# Mutating a nanobody against a fungal molybdopterin synthase sulfur carrier subunit

Target, the molybdopterin synthase sulfur carrier subunit from Fungi incertae sedis: MPHFTVLYFASAKDAAKAESEKLDWSSGIDAAALTRLLVQLHPELDQVLKTSMFAVNMEYMDQDQSWTVQPGDEVAVIPPVSGG

Starting nanobody (numbered sequentially, not by an antibody scheme): QVQLQESGGGLVQAGGSLRLSCAASGHISSDYVFGWFRQAPGKEREFVGAIRWSTGITSYADSVKDRFTISRDNAKNTVYLEMNNLKPEDTAVYYCAAGDFYNLRVRQPNSYDYWGQGTQVTVSS

Modelled complex:
Amino acid sequence: MPHFTVLYFASAKDAAKAESEKLDWSSGIDAAALTRLLVQLHPELDQVLKTSMFAVNMEYMDQDQSWTVQPGDEVAVIPPVSGG
Amino acid sequence: QVQLQESGGGLVQAGGSLRLSCAASGHISSDYVFGWFRQAPGKEREFVGAIRWSTGITSYADSVKDRFTISRDNAKNTVYLEMNNLKPEDTAVYYCAAGDFYNLRVRQPNSYDYWGQGTQVTVSS
Repeated sequence: MPHFTVLYFASAKDAAKAESEKLDWSSGIDAAALTRLLVQLHPELDQVLKTSMFAVNMEYMDQDQSWTVQPGDEVAVIPPVSGG
Repeated sequence: QVQLQESGGGLVQAGGSLRLSCAASGHISSDYVFGWFRQAPGKEREFVGAIRWSTGITSYADSVKDRFTISRDNAKNTVYLEMNNLKPEDTAVYYCAAGDFYNLRVRQPNSYDYWGQGTQVTVSS
């Protein structure tokens, strides 16, 4: 089965209780689908993901960008950097 | 702090190949991204590609993604740019850059903290 990797930074790491996770890939996983999947796996990510960006293979994705996960992708969950 | 030195540039005929090296000295964080950029005379510095130091995951500009390959050798603290099927429009000074992944935008040169001095690549027709 093809797969992809999710990386968790800062508060996303705390919420997922992991630094990374390998997931099975299927076609059609866009930002919304990935968000639902990650919240299903880690319910505490729900609040974190509301303010986080995704970076796909080191490239940050704006909220308006259309993208889907591809096999072998590295998708980073990047919460905003705030003081405290 | 990291210091970067590019090497391997030169003159090559169209259709040829060339391998650039970026030697890094100093501290290399596992979170670093190394980027390759190039600048032709009279043009802005443009993104070529990047590699995540810890994982080897790469990203490329569309214009080069079928012809260029970025790799790294963690033991030698070196990043490579292998350029194949070179074209005259690839002529430029090529720069190696580095920065912390969390703090940079991979395609934006001004987001990288550390830069080499560049190496000239000239592709003749």

All structures and outcomes here were computed, and no affinity was measured.

## Step 1: T55S

T55, in the nanobody's CDR2, packed against target E74. Replacing it with serine greatly improved predicted binding, and T55S became the current lead.

S55 formed a hydrogen bond with E74. Elsewhere, binder A50 gained contact with target M58, and binder Y102 with target A10. Serine keeps threonine's hydroxyl but lacks its methyl group, which may have freed the hydroxyl to face the carboxylate and let the binder settle closer.

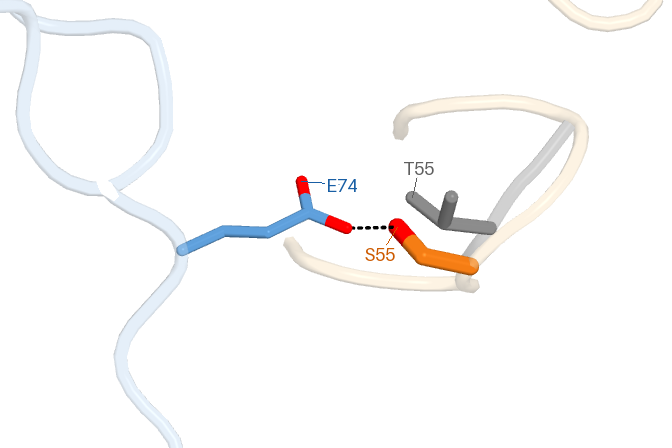
Close-up of T55S and target E74, with the old side chain in gray, the new one in orange and target residues in blue. Each close-up shows one of several predicted models, with close polar atoms joined by dashes; a bond that most other predictions lack is treated as absent in the text.

## Step 2: R52K

Binder R52, also in CDR2, lay against target M58 and formed a salt bridge with E74. The lysine variant came out far behind the current lead in the prediction and was dropped.

K52 kept the salt bridge, but neither it nor binder A50 packed on M58. Positive charge alone was apparently insufficient: arginine's broad, flat guanidinium group can pair with an acid while also covering nonpolar surface.

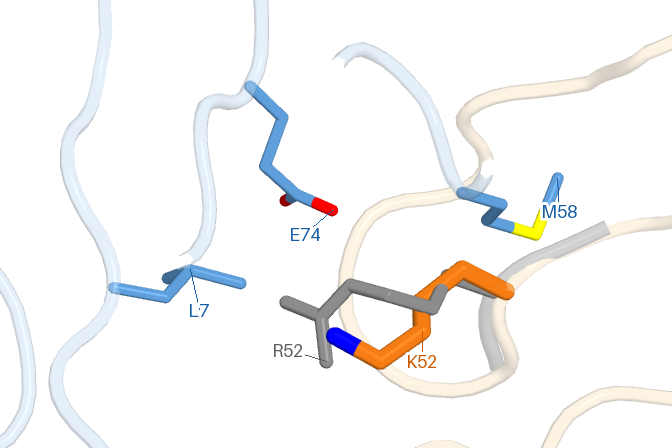
R52K shown with target L7, M58 and E74.

## Step 3: R105A

In CDR3, binder R105 rested on target Y60. Shortening it to alanine sharply reduced predicted binding, so arginine stayed.

A105 only grazed Y60. Arginine can lay its long chain and charged tip across an aromatic ring, and a methyl group was probably too short to replace that contact.

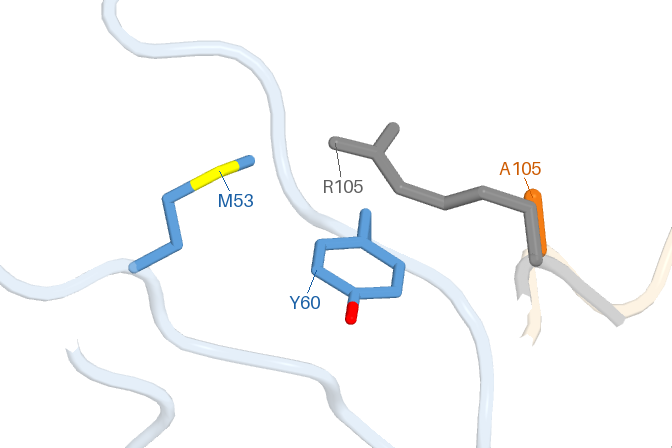
R105A shown with target M53 and Y60.

## Step 4: I57H

Binder I57, in CDR2, packed against target N57 and E74. With histidine here, the design underperformed the current lead in silico and was set aside.

H57 kept both contacts and added hydrogen bonds to target N57 and the backbone of G72, while binder A50 lost touch with M58. The ring may have shifted CDR2 at a cost that the new hydrogen bonds did not repay.

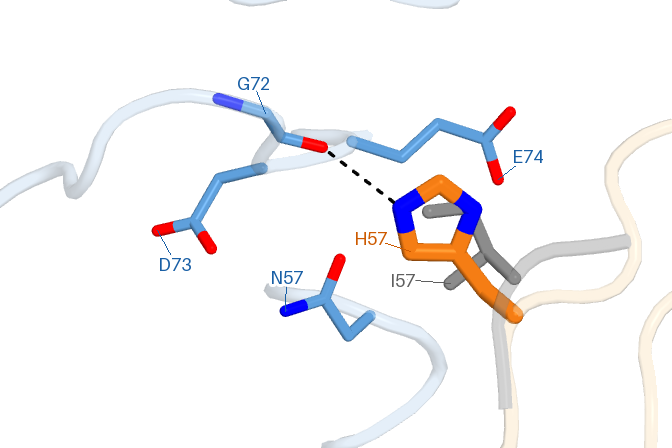
I57H shown with target N57, G72, D73 and E74.

## Step 5: R105E

This mutation reversed the charge of binder R105, the residue lying on target Y60. Predicted binding was reduced, and the current lead was kept.

E105 made no stable contact with the target. Since neutral alanine had also fared poorly, losing the Y60 contact was a simpler explanation than charge repulsion alone.

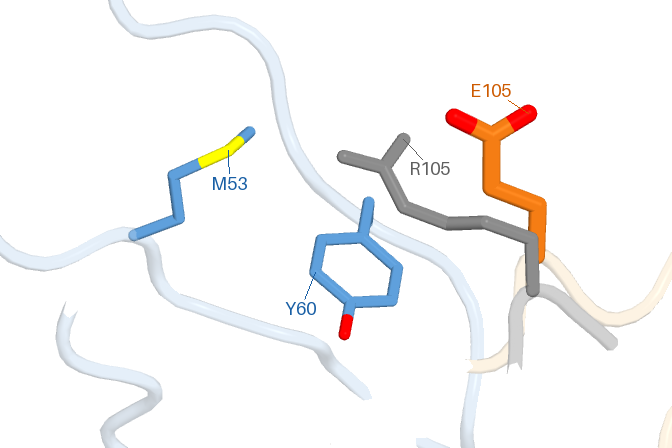
R105E shown with target M53 and Y60.

## Step 6: V106P

Binder V106, in CDR3, packed on target M58. Proline left predicted binding essentially unchanged and was not adopted.

P106 touched both M58 and Y60, while neighboring binder R107 stopped packing against target E59. The gain and loss may have canceled. Like valine, proline offers a compact nonpolar surface suited to methionine.

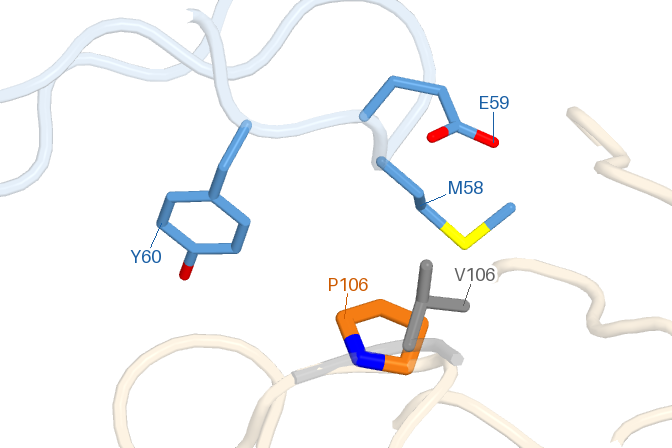
V106P shown with target M58, E59 and Y60.

## Step 7: R105D

Aspartate was placed at binder position 105, where arginine contacted target Y60. The variant fell far behind in the prediction and was discarded.

D105 had no lasting target contact, and binder A50 came away from M58. Alanine, glutamate and aspartate had each given up the packing on Y60, suggesting that arginine's reach to this ring mattered.

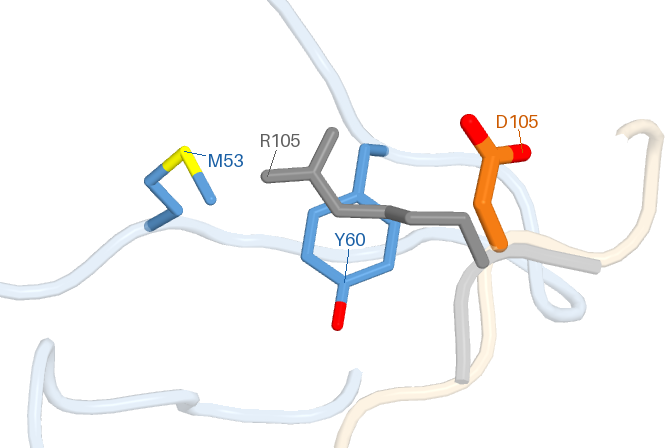
R105D shown with target M53 and Y60.

## Step 8: N103F

Binder N103, in CDR3, had no consistent contact with the target. Phenylalanine at this position outperformed it in silico, making T55S+N103F the current lead.

F103 packed on V81, in a loop near the target's C-terminus, although binder R107 lost its packing on target E59. The ring probably helped by covering a hydrophobic side chain that the short, polar asparagine had left unused.

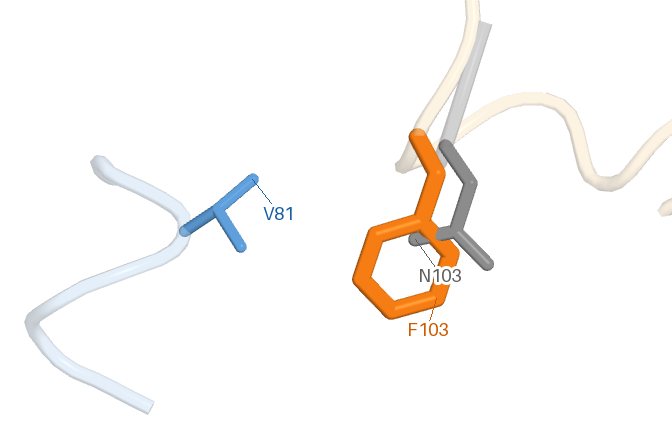
N103F shown with target V81.

## Step 9: Y102N

Binder Y102, in CDR3, packed against target F9, A10, I78, P79 and V81 and hydrogen-bonded to the backbone of P79 and P80. The change to asparagine was expected to hurt binding severely and was not kept.

Of that packing, N102 retained only F9, and it made a backbone hydrogen bond with target Y60. Binder A50 also lost M58, and binder R52 lost a contact with L7. Tyrosine seemed to do two jobs that asparagine could not combine: filling a hydrophobic patch and reaching the backbone at its edge.

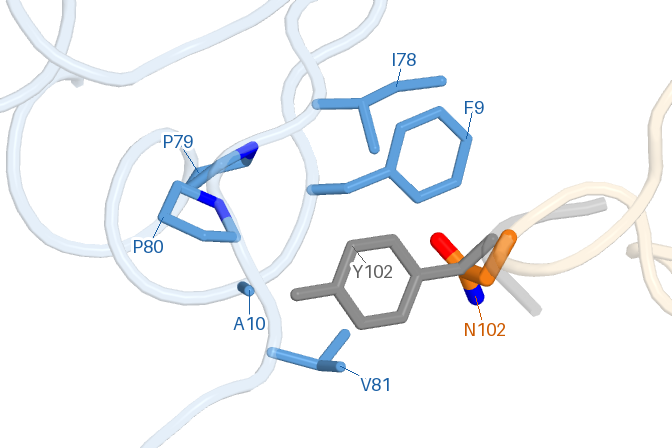
Y102N shown with target F9, A10, I78, P79, P80 and V81.

## Step 10: I57V

Valine trimmed one carbon from binder I57, which sat against target N57 and E74. The prediction put the variant about level with the current lead, and isoleucine remained.

V57 touched the same target residues. A compact, branched side chain appeared to suffice, with isoleucine's extra carbon adding little.

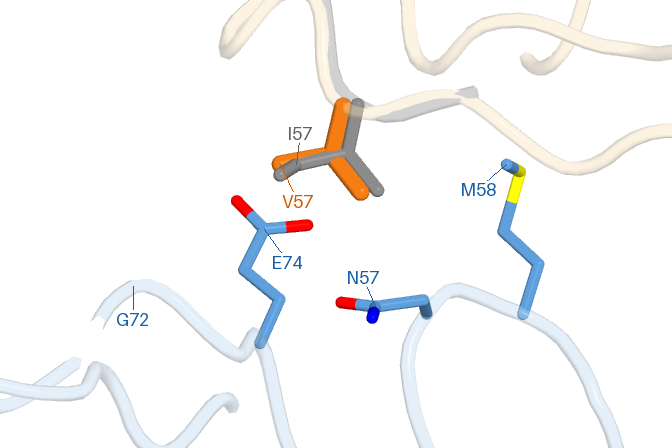
I57V shown with target N57, M58, G72 and E74.

## Step 11: F103S

Binder F103, which packed on target V81, was replaced with serine. This variant came out behind in the prediction, so phenylalanine was retained.

S103, like the original asparagine, did not engage the target steadily. That supported the inference that phenylalanine's advantage came from nonpolar contact with V81.

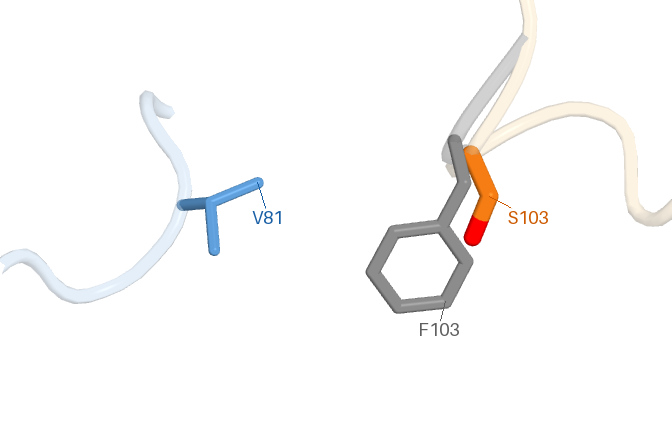
F103S shown with target V81.

## Step 12: I57F

Phenylalanine took the place of binder I57 beside target N57 and E74. Predicted binding was greatly reduced, and the current lead stood.

F57 still packed on both residues, but binder A50 lost M58, as it had with histidine. Both rings fared worse where valine was tolerated, which suggested limited room. The contacts alone did not explain the size of the drop.

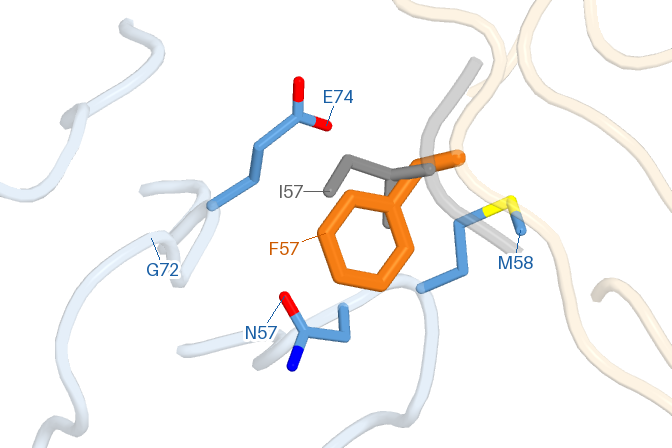
I57F shown with target N57, M58, G72 and E74.

## Step 13: R52I

In the current lead, binder R52 packed on target L7, M58 and E74 and formed a salt bridge with E74. Isoleucine underperformed by a wide margin in silico and was dropped.

The variant could not be placed on the target with confidence, so its contacts could not be interpreted. Losing both the charge and the reach of arginine plausibly removed an anchor.

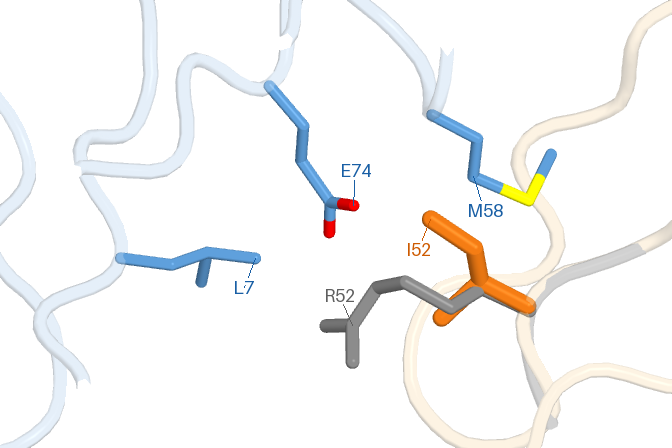
R52I shown with target L7, M58 and E74, the variant laid onto the earlier design's pose.

## Step 14: D31Y

Binder D31, in CDR1, only brushed target F9. With tyrosine there, predicted binding was about the same, and the mutation was not carried forward.

Y31 packed on F9 and hydrogen-bonded to target E19. Binder F101 gained contact with I78, while binder R52 lost L7. These additions brought no clear benefit, and the contacts did not establish why.

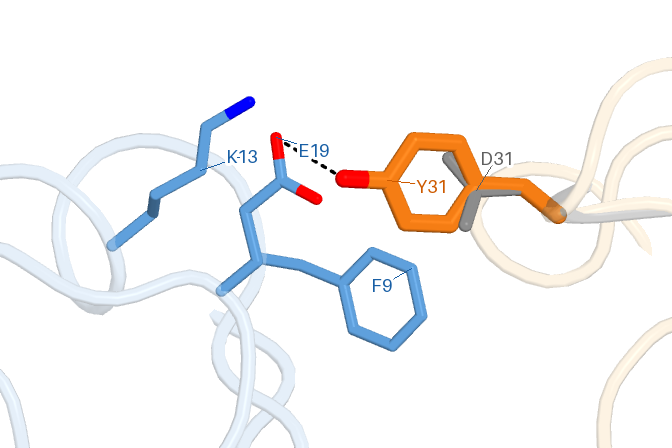
D31Y shown with target F9, K13 and E19.

## Step 15: R52F

An aromatic ring replaced binder R52, which spanned target L7, M58 and E74. The mutation was expected to hurt binding substantially, so arginine stayed.

F52 packed on L7, F9 and M58 but could not form the salt bridge. Binder F101 gained Y60 and I78, whereas binder A50 lost M58 and binder I57 lost target N57. Lysine had supplied charge without the packing, and phenylalanine packing without the charge; the site appeared to need both.

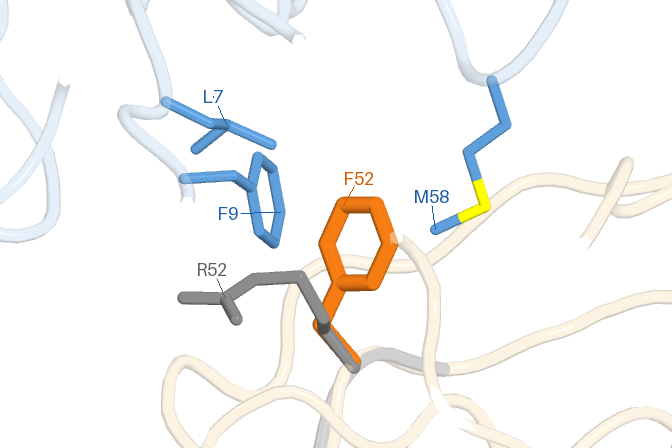
R52F shown with target L7, F9 and M58, the old binder laid onto the new pose.

## Step 16: F101Y

Binder F101, in CDR3, packed against target F9, M58 and A76. Adding a hydroxyl to its ring improved predicted binding, and T55S+N103F+F101Y became the current lead.

Y101 preserved that packing and added a hydrogen bond to the M58 backbone, though binder R52 no longer packed on M58. The likely benefit was satisfying a polar backbone group while keeping the ring on its hydrophobic partners.

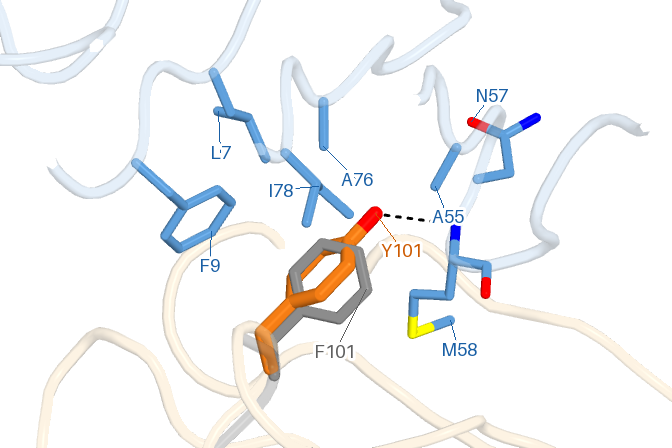
F101Y shown with target L7, F9, A55, N57, M58, A76 and I78.

## Step 17: V106Y

Binder V106, resting on target M58, was enlarged to tyrosine. The variant came out behind the current lead in the prediction and was not kept.

Y106 packed on target M58 and E59 and hydrogen-bonded to E59, and binder R52 regained M58. However, binder A50 lost M58, R52 lost L7, and binder S59 lost its own hydrogen bond to target E59. Where compact proline had been tolerated, the larger ring may have disturbed the neighboring CDR2 contacts.

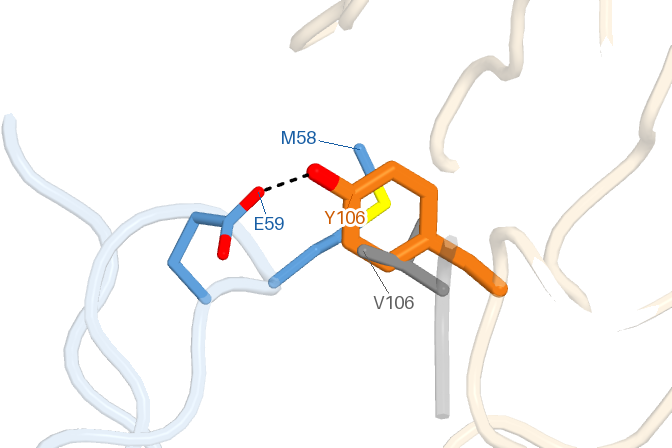
V106Y shown with target M58 and E59.

## The final design

The best design was T55S+N103F+F101Y. It far outperformed the starting nanobody in silico, and its interface was predicted with confidence.

Final sequence: QVQLQESGGGLVQAGGSLRLSCAASGHISSDYVFGWFRQAPGKEREFVGAIRWSSGITSYADSVKDRFTISRDNAKNTVYLEMNNLKPEDTAVYYCAAGDYYFLRVRQPNSYDYWGQGTQVTVSS

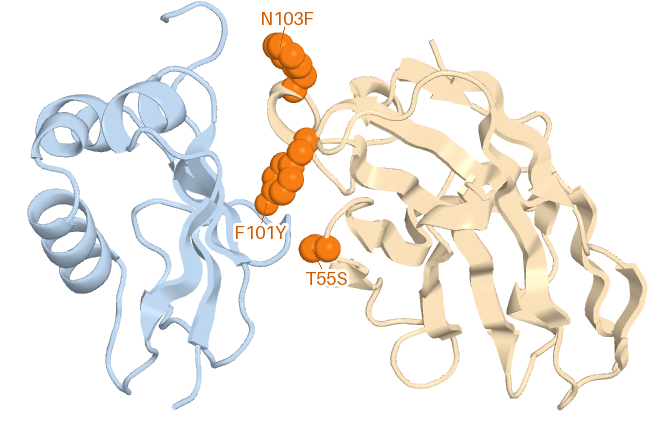
The whole final complex, with the target in pale blue, the binder in pale orange and side chains that differ from the start as orange spheres.

## What the target wants from a binder

The predictions favored aromatic CDR3 residues on the target's hydrophobic surface. Binder Y101 covered F9, M58 and A76, Y102 covered the patch formed by F9, A10, I78, P79 and V81, and F103 added packing on V81. Both tyrosines also hydrogen-bonded to target backbone.

Around target E74, the predictions favored arginine at binder position 52, serine at 55, and isoleucine or valine at 57. Target Y60 was best served by arginine at binder position 105, and M58 by a compact valine or proline at 106. Binder V33 and A50 also packed on M58, while binder S59 and R107 supplied a hydrogen bond and a salt bridge to target E59, though none of these was mutated.

The predictions disfavored every replacement tried for binder R52 or R105, small polar residues at 102 or 103, and aromatic rings at 57 or 106. Extra hydrogen bonds did not guarantee a gain, particularly when they came at the cost of existing contacts such as binder A50 on target M58.